User: Which surface of the target, a DUF559 domain-containing protein from Corynebacterium, does this nanobody cover?

Target: MPDGLDPLLVRAVQLVDCVRRHLQVSPDALLEAAWGRVDRPWLLKVLNLSSRFADSPRETELRLLLQTVTKARQLELGEQVPVYRGRRLVTTFDFAIEPLNLGIMYDGQHHWEYDQRQKDARINLDLALEGWTVVRFAAATFHVVVPRMVELLDR

Starting nanobody: QVQLVESGGGLVQAGGSLRLSCVVSGSTLGIIVTGWYRQAPGKQRELVAAIFRSGNANYVDSVKGRFTISKDNAKKTVYLQMNSLKPEDTADYFCNLARYGRYASEVWGQGTQVTVSS

Computed backbone of the complex, before any changes:
């Protein structure tokens, strides 16, 4: 686990993200249900870190790691950021730092199909032509998210 | 900068009533809950009542049916109407609010004393 992230905090944010995304429960409703039953500063911190856009607990964890780097540099981290060529959707980044044209993806479960690899290659070409730098992380590279992002942003 | 100013405390006989006011100065943007807490001598501060952005209100069991929290958004004021007061209600009463957004935070007032004599 990377330094600087409390595992209990990460787990709480993952739960809230899941509820917000998949059950469409608002942060106001969550606060109202919990107020007076849990530590107030901790509840506010969890809700402030939560998002309606996370598709999975891994995506939440990646977001929180990325935010430790971007907040220190006063950069805003976008979520679910689409990229177009003309009117055609090229892809949607899990995260992006748009002023830097930096897209960030988490590569989850793999597909064995040939068509997916061909599609990925074409997407990468389109993104390069639109001037995007793309960084991809997977489960095996989670431990280097922070140091690699620091190296990239501080070059 | 948000500040809270309480008023309306004082001395009252058991069975009497008081209305506390909490005026919010500064921006109300992002306020999701405002409430009243109380602290009796030698005791921990406890939630009395809260009113949420939705308009719903929660109360501690010991004050249900006797106290009513309400808000007037135009005056940026939250009220606690306290009826059928008991000596056990004697405490310092504090207004509190919480904001959701870029800087989730709480703000506390300085408090107002309520003394209920038997």
């Amino acid at each position: 686990m990377p330094d600087g992230l409390d595992p209990l905090l990460v787990r709480a944010v993952q739960l809230v993200d899941c509820v917000r995304r998949h059950l469409q429960v608002s942060p106001d409703a969550l606060l109202e249900a919990a107020w007076g039953r849990v530590d107030r500063p901790w509840l506010l911190k969890v809700l402030n870190l939560s998002s309606r856009f996370a598709d999975s607990p891994r995506e939440t964890e990646l977001r929180l790691l990325l935010q430790t780097v971007t907040k220190a540099r006063q950069l805003e981290l976008g979520e679910q950021v689409p990229v177009y060529r003309g009117r055609r959707l090229v892809t949607t980044f899990d995260f992006a730092i748009e002023p830097l044209n930096l897209g960030i993806m988490y590569d989850g479960q793999h597909h064995w199909e040939y068509d997916q690899r061909q599609k990925d290659a074409r997407i990468n070409l389109d993104l390069a032509l639109e001037g995007w730098t793309v960084v991809r992380f997977a489960a095996a590279t989670f431990h280097v998210v922070v140091p690699r992002m620091v190296e990239l942003l501080d070059r | 900068q948000v500040q809270l100013v309480e008023s309306g405390g004082g001395l009252v006989q058991a069975g009497g009533s008081l209305r506390l006011s909490c005026v919010v100065s500064g921006s109300t943007l992002g306020i999701i809950v405002t409430g009243w807490y109380r602290q009796a001598p030698g005791k921990q501060r406890e939630l009395v009542a809260a009113i949420f952005r939705s308009g719903n209100a929660n109360y501690v069991d010991s004050v249900k049916g006797r106290f009513t929290i309400s808000k007037d958004n135009a005056k940026k004021t939250v009220y606690l109407q306290m009826n059928s007061l008991k000596p056990e209600d004697t405490a310092d009463y504090f207004c509190n609010l919480a904001r959701y957004g870029r800087y989730a935070s709480e703000v506390w007032g300085q408090g107002t004393q309520v003394t209920v004599s038997s």

Expert: It covers a mostly helical patch where the target's hydrophobic L31, W35, L44 and L47 lie beside acidic D28 and E32 and basic R40. The binder's CDR1 rests on L31 and W35, CDR2 meets the acidic pair, and CDR3 reaches R40, L44, L47 and N48. Numbering runs sequentially along each chain, without an antibody scheme. All structures and effects here come from computational prediction of the interface, not from measurement.

User: What happens with I32->Y, T34->M and N58->Y?

Expert: Predicted affinity decreases sharply. CDR1's I32 originally rests against target L31, while T34 and CDR2's N58 contribute little contact. The candidate cannot be placed reliably on the target, so the cause is unclear. The starting sequence remains the working design.

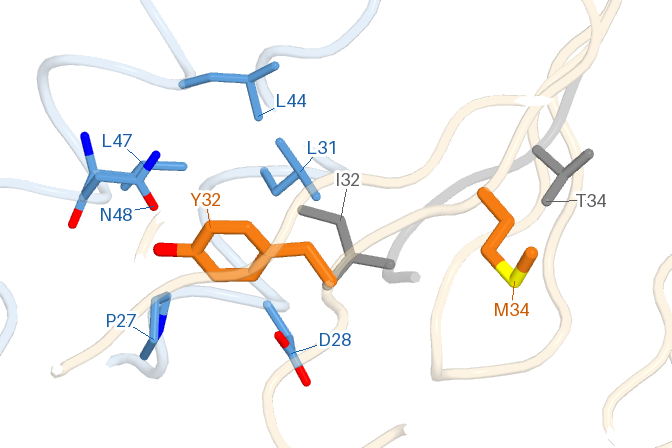
I32->Y and T34->M near target P27, D28 and L31, with old side chains gray, new ones orange and target residues blue. The close-ups each come from a single predicted structure, whose polar contacts are dashed; a bond that most other predictions lack is treated as absent in the text.

User: What about I32->L with N56->K?

Expert: The pair is predicted to impair binding severely, and no dependable binding mode emerges. Leucine keeps the hydrophobic character facing target L31 but branches differently. Lysine replaces a CDR2 asparagine that hydrogen-bonds to target E32, so offering a complementary charge is apparently not enough here.

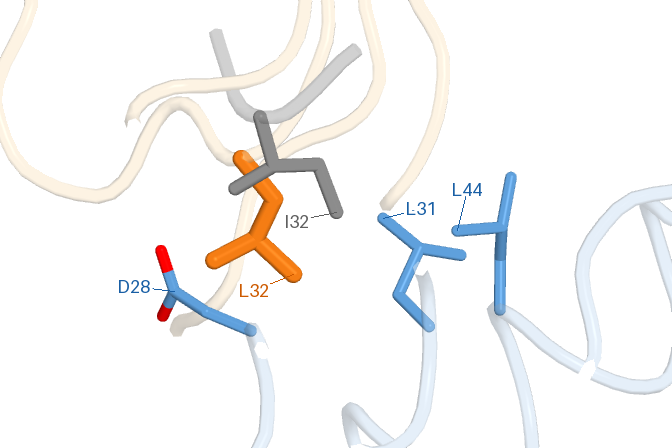
I32->L beside target D28, L31 and L44.

User: And V33->F with G101->N?

Expert: These are predicted to be strongly deleterious. V33 in CDR1 nestles against target L31 and W35, while G101 in CDR3 grazes target N48. A phenyl ring may be too large for the valine's space, though the complex is too uncertain to show it.

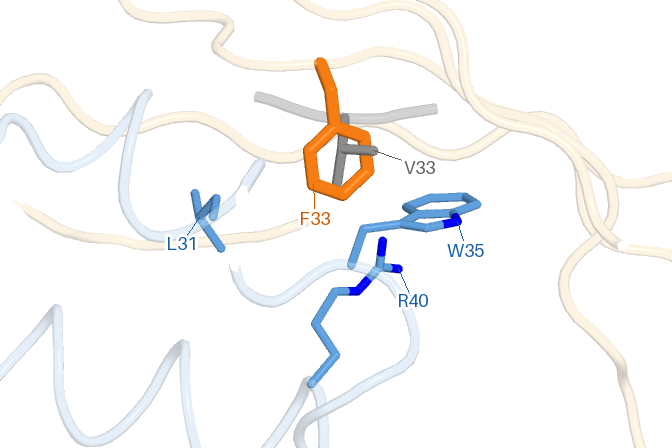
V33->F with target L31, W35 and R40.

User: How do A98->G, Y100->F and R102->E in CDR3 fare?

Expert: Predicted affinity increases, and this candidate becomes the working design. Without its hydroxyl, residue 100 loses hydrogen bonds to target R20 and the L47 backbone, but it still lies against P27 and L47 and adds N48. G98 largely gives up alanine's packing with target W35 and L44, and E102 has no stable partner.

Elsewhere, framework Y37 gains a hydrogen bond to target R40, the binder's own L47 meets target W35, and I32 reaches target P27. The interface may settle more comfortably, but no single mutation can take the credit.

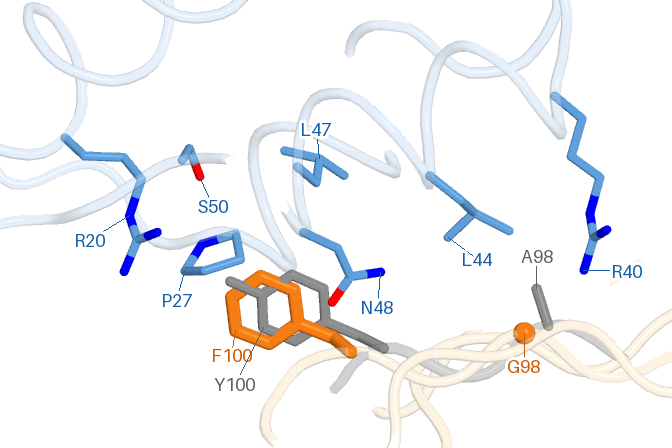
Y100->F and A98->G among target R20, P27, L44, L47 and N48.

User: What do F52->R and F100->D do?

Expert: They are predicted to impair binding greatly, leaving no trustworthy placement. CDR2's F52 covers target L31, E32 and W35, and F100 covers target P27, L47 and N48. Putting charges on these largely nonpolar surfaces probably strips them of water without enough compensation.

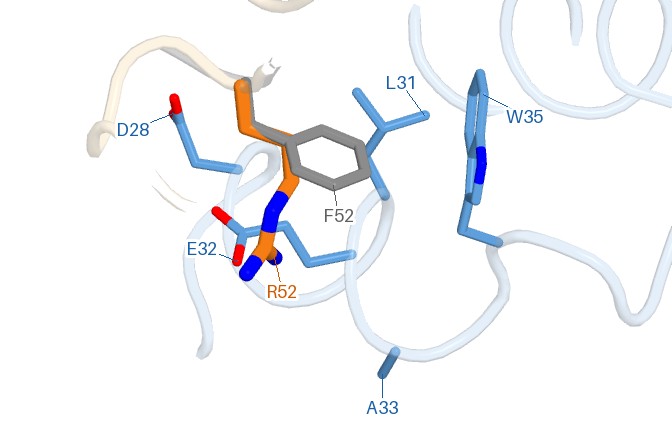
F52->R overlaid on the earlier pose, near target L31, E32 and W35.

User: Consider I32->Y, S54->F and A104->H.

Expert: Predicted affinity decreases steeply. All three enlarge contacting side chains: I32 touches target P27, D28 and L31, CDR2's S54 hydrogen-bonds to target E32, and CDR3's A104 meets target N48. Crowding is plausible, but the new contacts cannot be established.

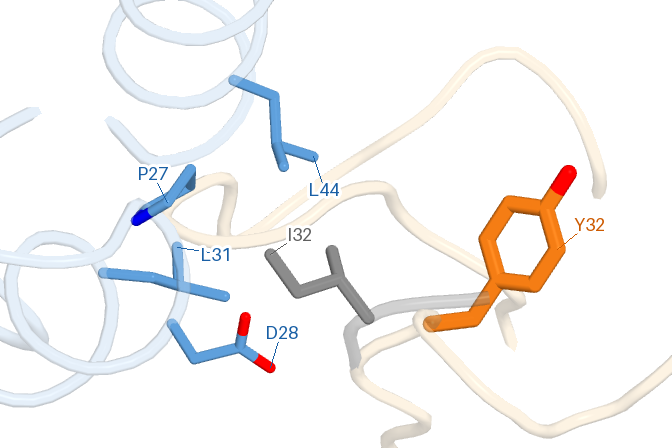
I32->Y superimposed on the earlier pose, beside target P27, D28 and L31.

User: What about F52->L with E106->P?

Expert: This candidate is predicted to be highly deleterious, and its position on the target is unresolved. Leucine offers target L31 and W35 less surface than the ring does. Proline cannot keep E106's salt bridge to target R40 and may also distort CDR3.

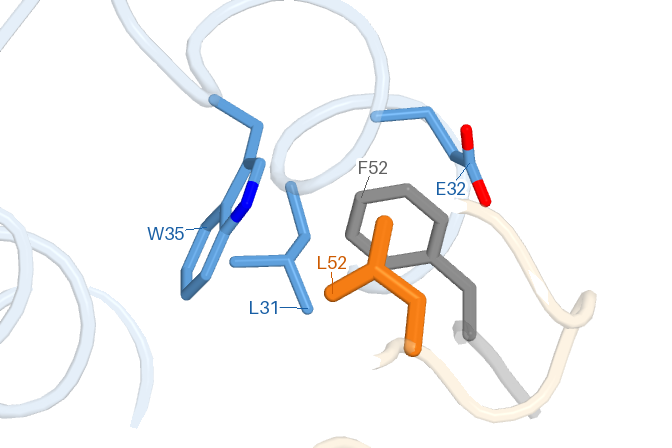
F52->L next to target L31, E32 and W35.

User: And G98->E with F100->Y?

Expert: Predicted affinity decreases greatly, with no credible bound arrangement. G98 only skims target R40 and L44, and glutamate may not fit there despite the nearby positive charge. Tyrosine also returns a hydroxyl to the ring by target P27 and L47. Their effects cannot be separated.

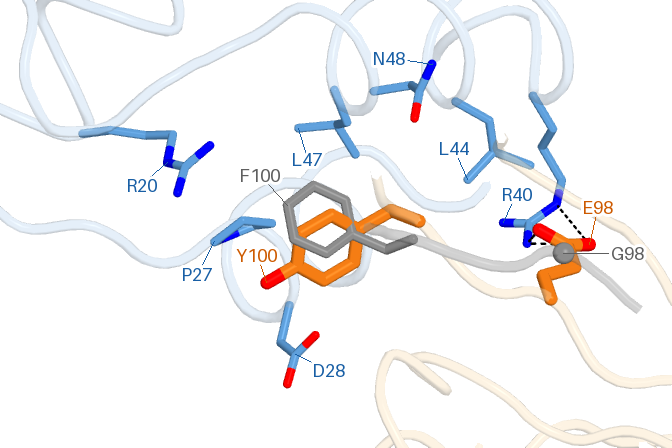
F100->Y and G98->E amid target P27, R40, L44 and L47.

User: How about I32->W, S54->F and L97->F?

Expert: Together they are predicted to impair binding severely. Tryptophan adds bulk beside target L31, F54 cannot make serine's hydrogen bond to target E32, and CDR3's L97 has no regular target contact to begin with. With no reliable complex, overfilling remains a guess.

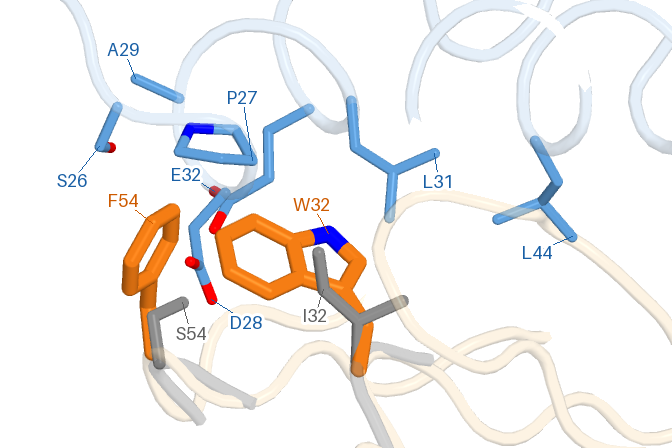
I32->W and S54->F laid over the earlier pose, near target D28, L31 and E32.

User: What follows from F52->Y, R53->Y and R99->H?

Expert: A large decrease in predicted affinity. In CDR2, R53's salt bridge to target D28 gives way to a backbone hydrogen bond, and residue 52 trades target W35 for D28. In CDR3, H99 loses arginine's backbone hydrogen bond to target N48. The binder shifts and I32 loses its packing, suggesting that the original residues help hold the loops in register.

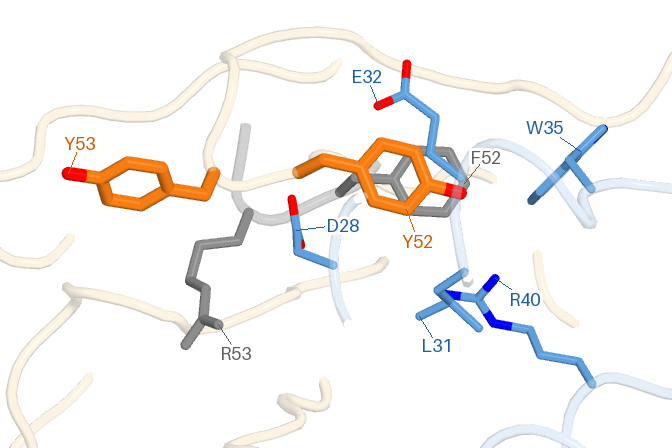
F52->Y and R53->Y facing target D28, L31, E32 and W35.

User: What do A50->L and F100->L do?

Expert: They are predicted to improve binding, and both enter the working design. L50 in CDR2 keeps alanine's contact with target W35 using a larger side chain. L100 leaves target P27 for L44 while retaining L47 and N48.

Binder Y37 switches its hydrogen bond from target R40 to W35, and A104 and E106 gain packing against target L44 and R40, respectively. Binder I32 and L47 release target P27 and W35. The leucines may fit this hydrophobic surface more closely, though neither is tested alone.

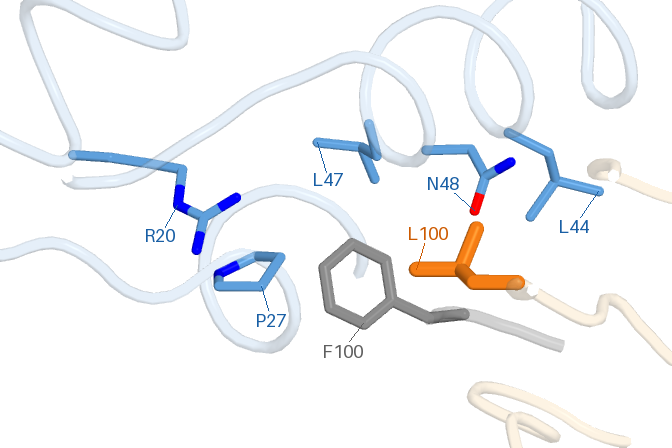
F100->L among target P27, L44, L47 and N48.

User: And S54->Y with A104->I?

Expert: Predicted affinity decreases markedly. Y54 loses serine's hydrogen bond to target E32 and finds no lasting replacement. I104 touches the same target L44 and N48 as alanine, so the added bulk seems to buy nothing.

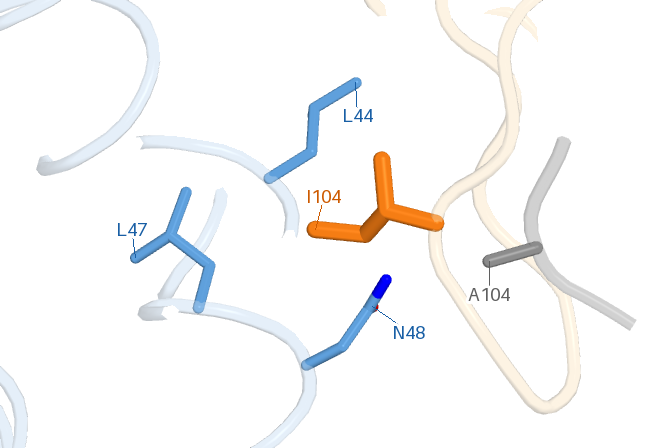
A104->I near target L44, L47 and N48, with the old binder overlaid on the new pose.

User: What about R53->K and L100->Y?

Expert: The combination is predicted to be very deleterious, with no convincing docking. Lysine keeps the charge but may not reproduce arginine's geometry at target D28. Tyrosine brings a larger, polar-tipped ring where leucine meets target L44 and L47. Either could be responsible.

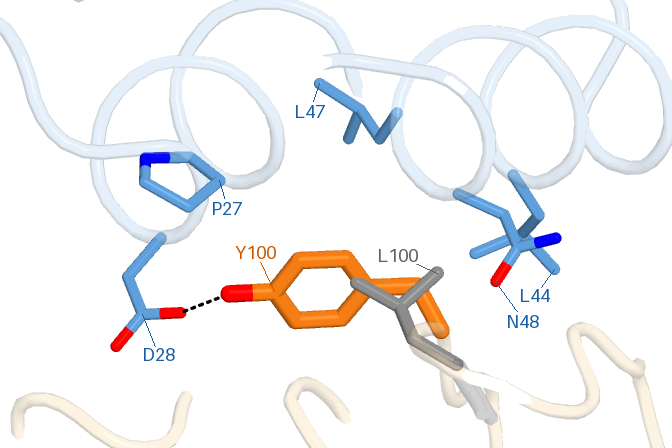
L100->Y beside target P27, L44, L47 and N48.

User: How does I32->E with N96->G come out?

Expert: It is predicted to impair binding substantially. The binder's new glutamate still touches target D28 and L31, but now two negative charges sit together and probably repel. G96 in CDR3 loses asparagine's faint contacts with target W35 and R40. The binder shifts, and A104 parts from target L44.

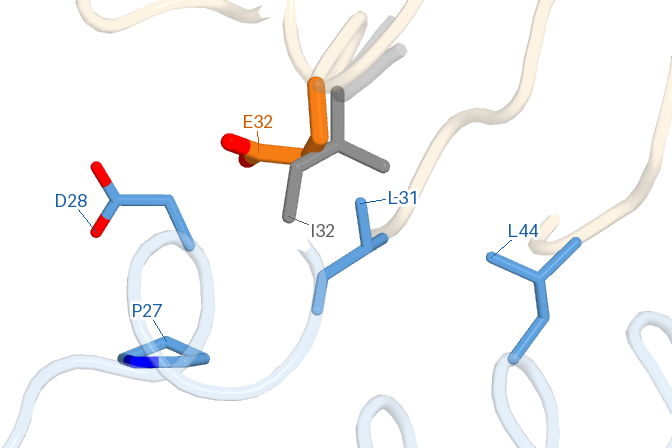
I32->E alongside target P27, D28 and L31.

User: Take Y103->K with E106->Y.

Expert: Predicted affinity decreases sharply. Y106 spreads across target W35, R40, P41 and L44 but sacrifices the salt bridge to R40, while K103 in CDR3 loses a marginal contact with target N48. Binder Y37 also loses its hydrogen bond to target W35. Broader packing seems a poor substitute for these polar interactions.

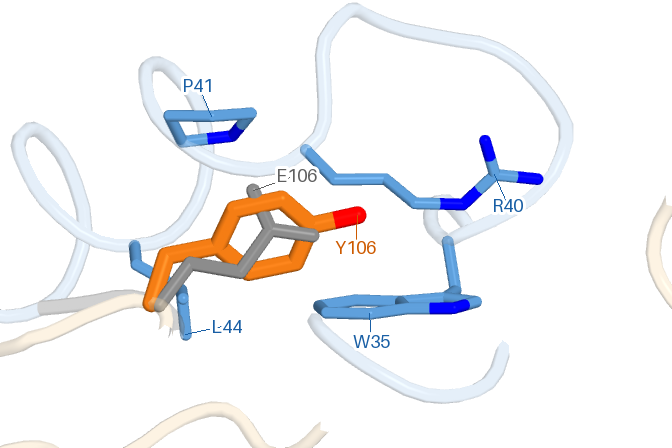
E106->Y with target W35, R40, P41 and L44.

User: What about L100->D, Y103->W and E106->D?

Expert: These are predicted to be strongly deleterious, and the bound geometry is undetermined. D100 would put a charge against target L44 and L47, and the shorter D106 may struggle to reach target R40. W103 enlarges a residue that only brushes target N48.

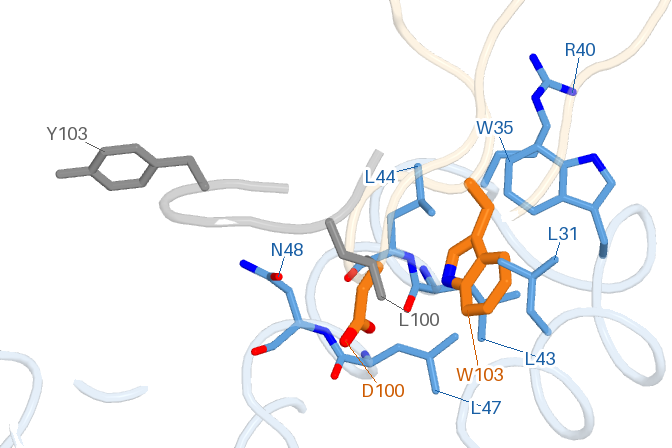
Y103->W and L100->D placed on the earlier pose, near target L44, L47 and N48.

User: And L50->A with E102->R?

Expert: Predicted affinity decreases. R102 gains a salt bridge to target E76, and A50 still touches target W35, but L100 and A104 both lose target L44. Binder Y37 returns from target W35 to R40, as in the previous working design with alanine at 50. This suggests that L50 supports the arrangement around W35 and L44, although R102 may contribute to the loss.

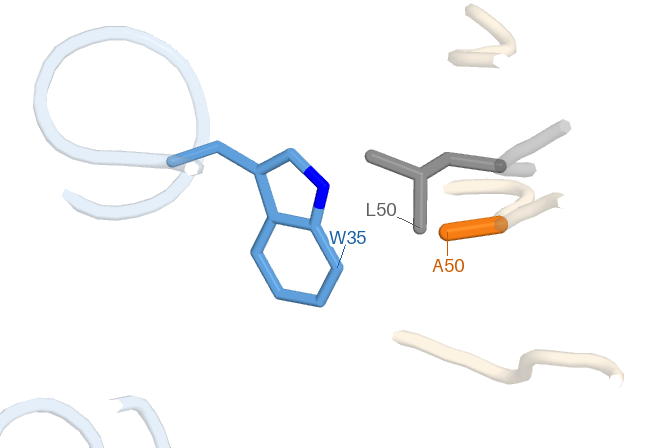
L50->A against target W35.

User: What do S54->H, N56->L and N96->L do?

Expert: They are predicted to be roughly neutral, so the working design stays. Both CDR2 hydrogen bonds to target E32 disappear, but H54 hydrogen-bonds to target D28, L56 leans on target E32, and L96 rests on target W35. L100 loses target L47. Gains and losses appear to cancel.

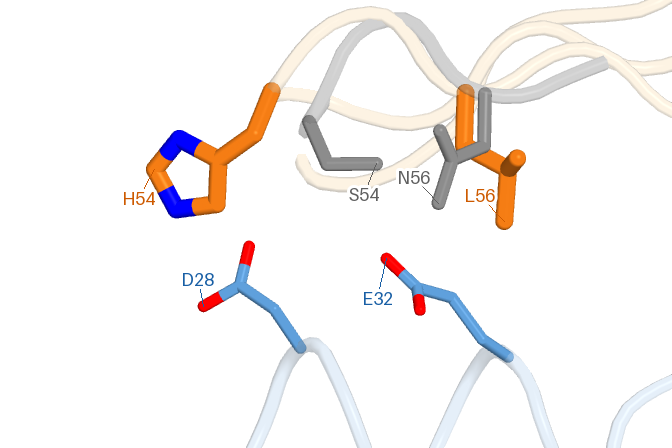
S54->H and N56->L beside target D28 and E32.

User: Which design is best overall?

Expert: The working design carrying A50->L, A98->G, Y100->L and R102->E. Its predicted affinity is far above that of the start, and its interface is modelled with confidence.

Final sequence: QVQLVESGGGLVQAGGSLRLSCVVSGSTLGIIVTGWYRQAPGKQRELVALIFRSGNANYVDSVKGRFTISKDNAKKTVYLQMNSLKPEDTADYFCNLGRLGEYASEVWGQGTQVTVSS

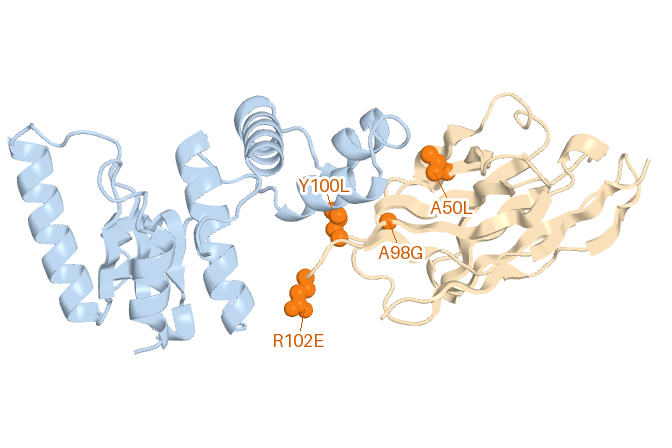
The whole complex, with the target pale blue, the binder pale orange and side chains that differ from the start as orange spheres.

User: What does this target want from a binder?

Expert: The predictions favor closely fitted hydrophobic side chains in the centre: binder I32, V33 and F52 around target L31, V33 and L50 on target W35, and L100 with a small A104 along target L44 and N48. Glycine at 98 accompanies this arrangement.

Around that core they favor matched polar partners. Binder R53 and E106 form salt bridges to target D28 and R40, respectively, Y37 hydrogen-bonds to target W35, and G101 makes a backbone hydrogen bond to target N48. Binder S54 and N56 hydrogen-bond to target E32, though those bonds appear replaceable when other contacts compensate.

The predictions disfavor large aromatics at binder positions 32, 33 and 54, charges at 32, 52 and 100, and giving up either salt bridge. Because every candidate combines mutations, these preferences are inferences from patterns, with no one mutation isolated.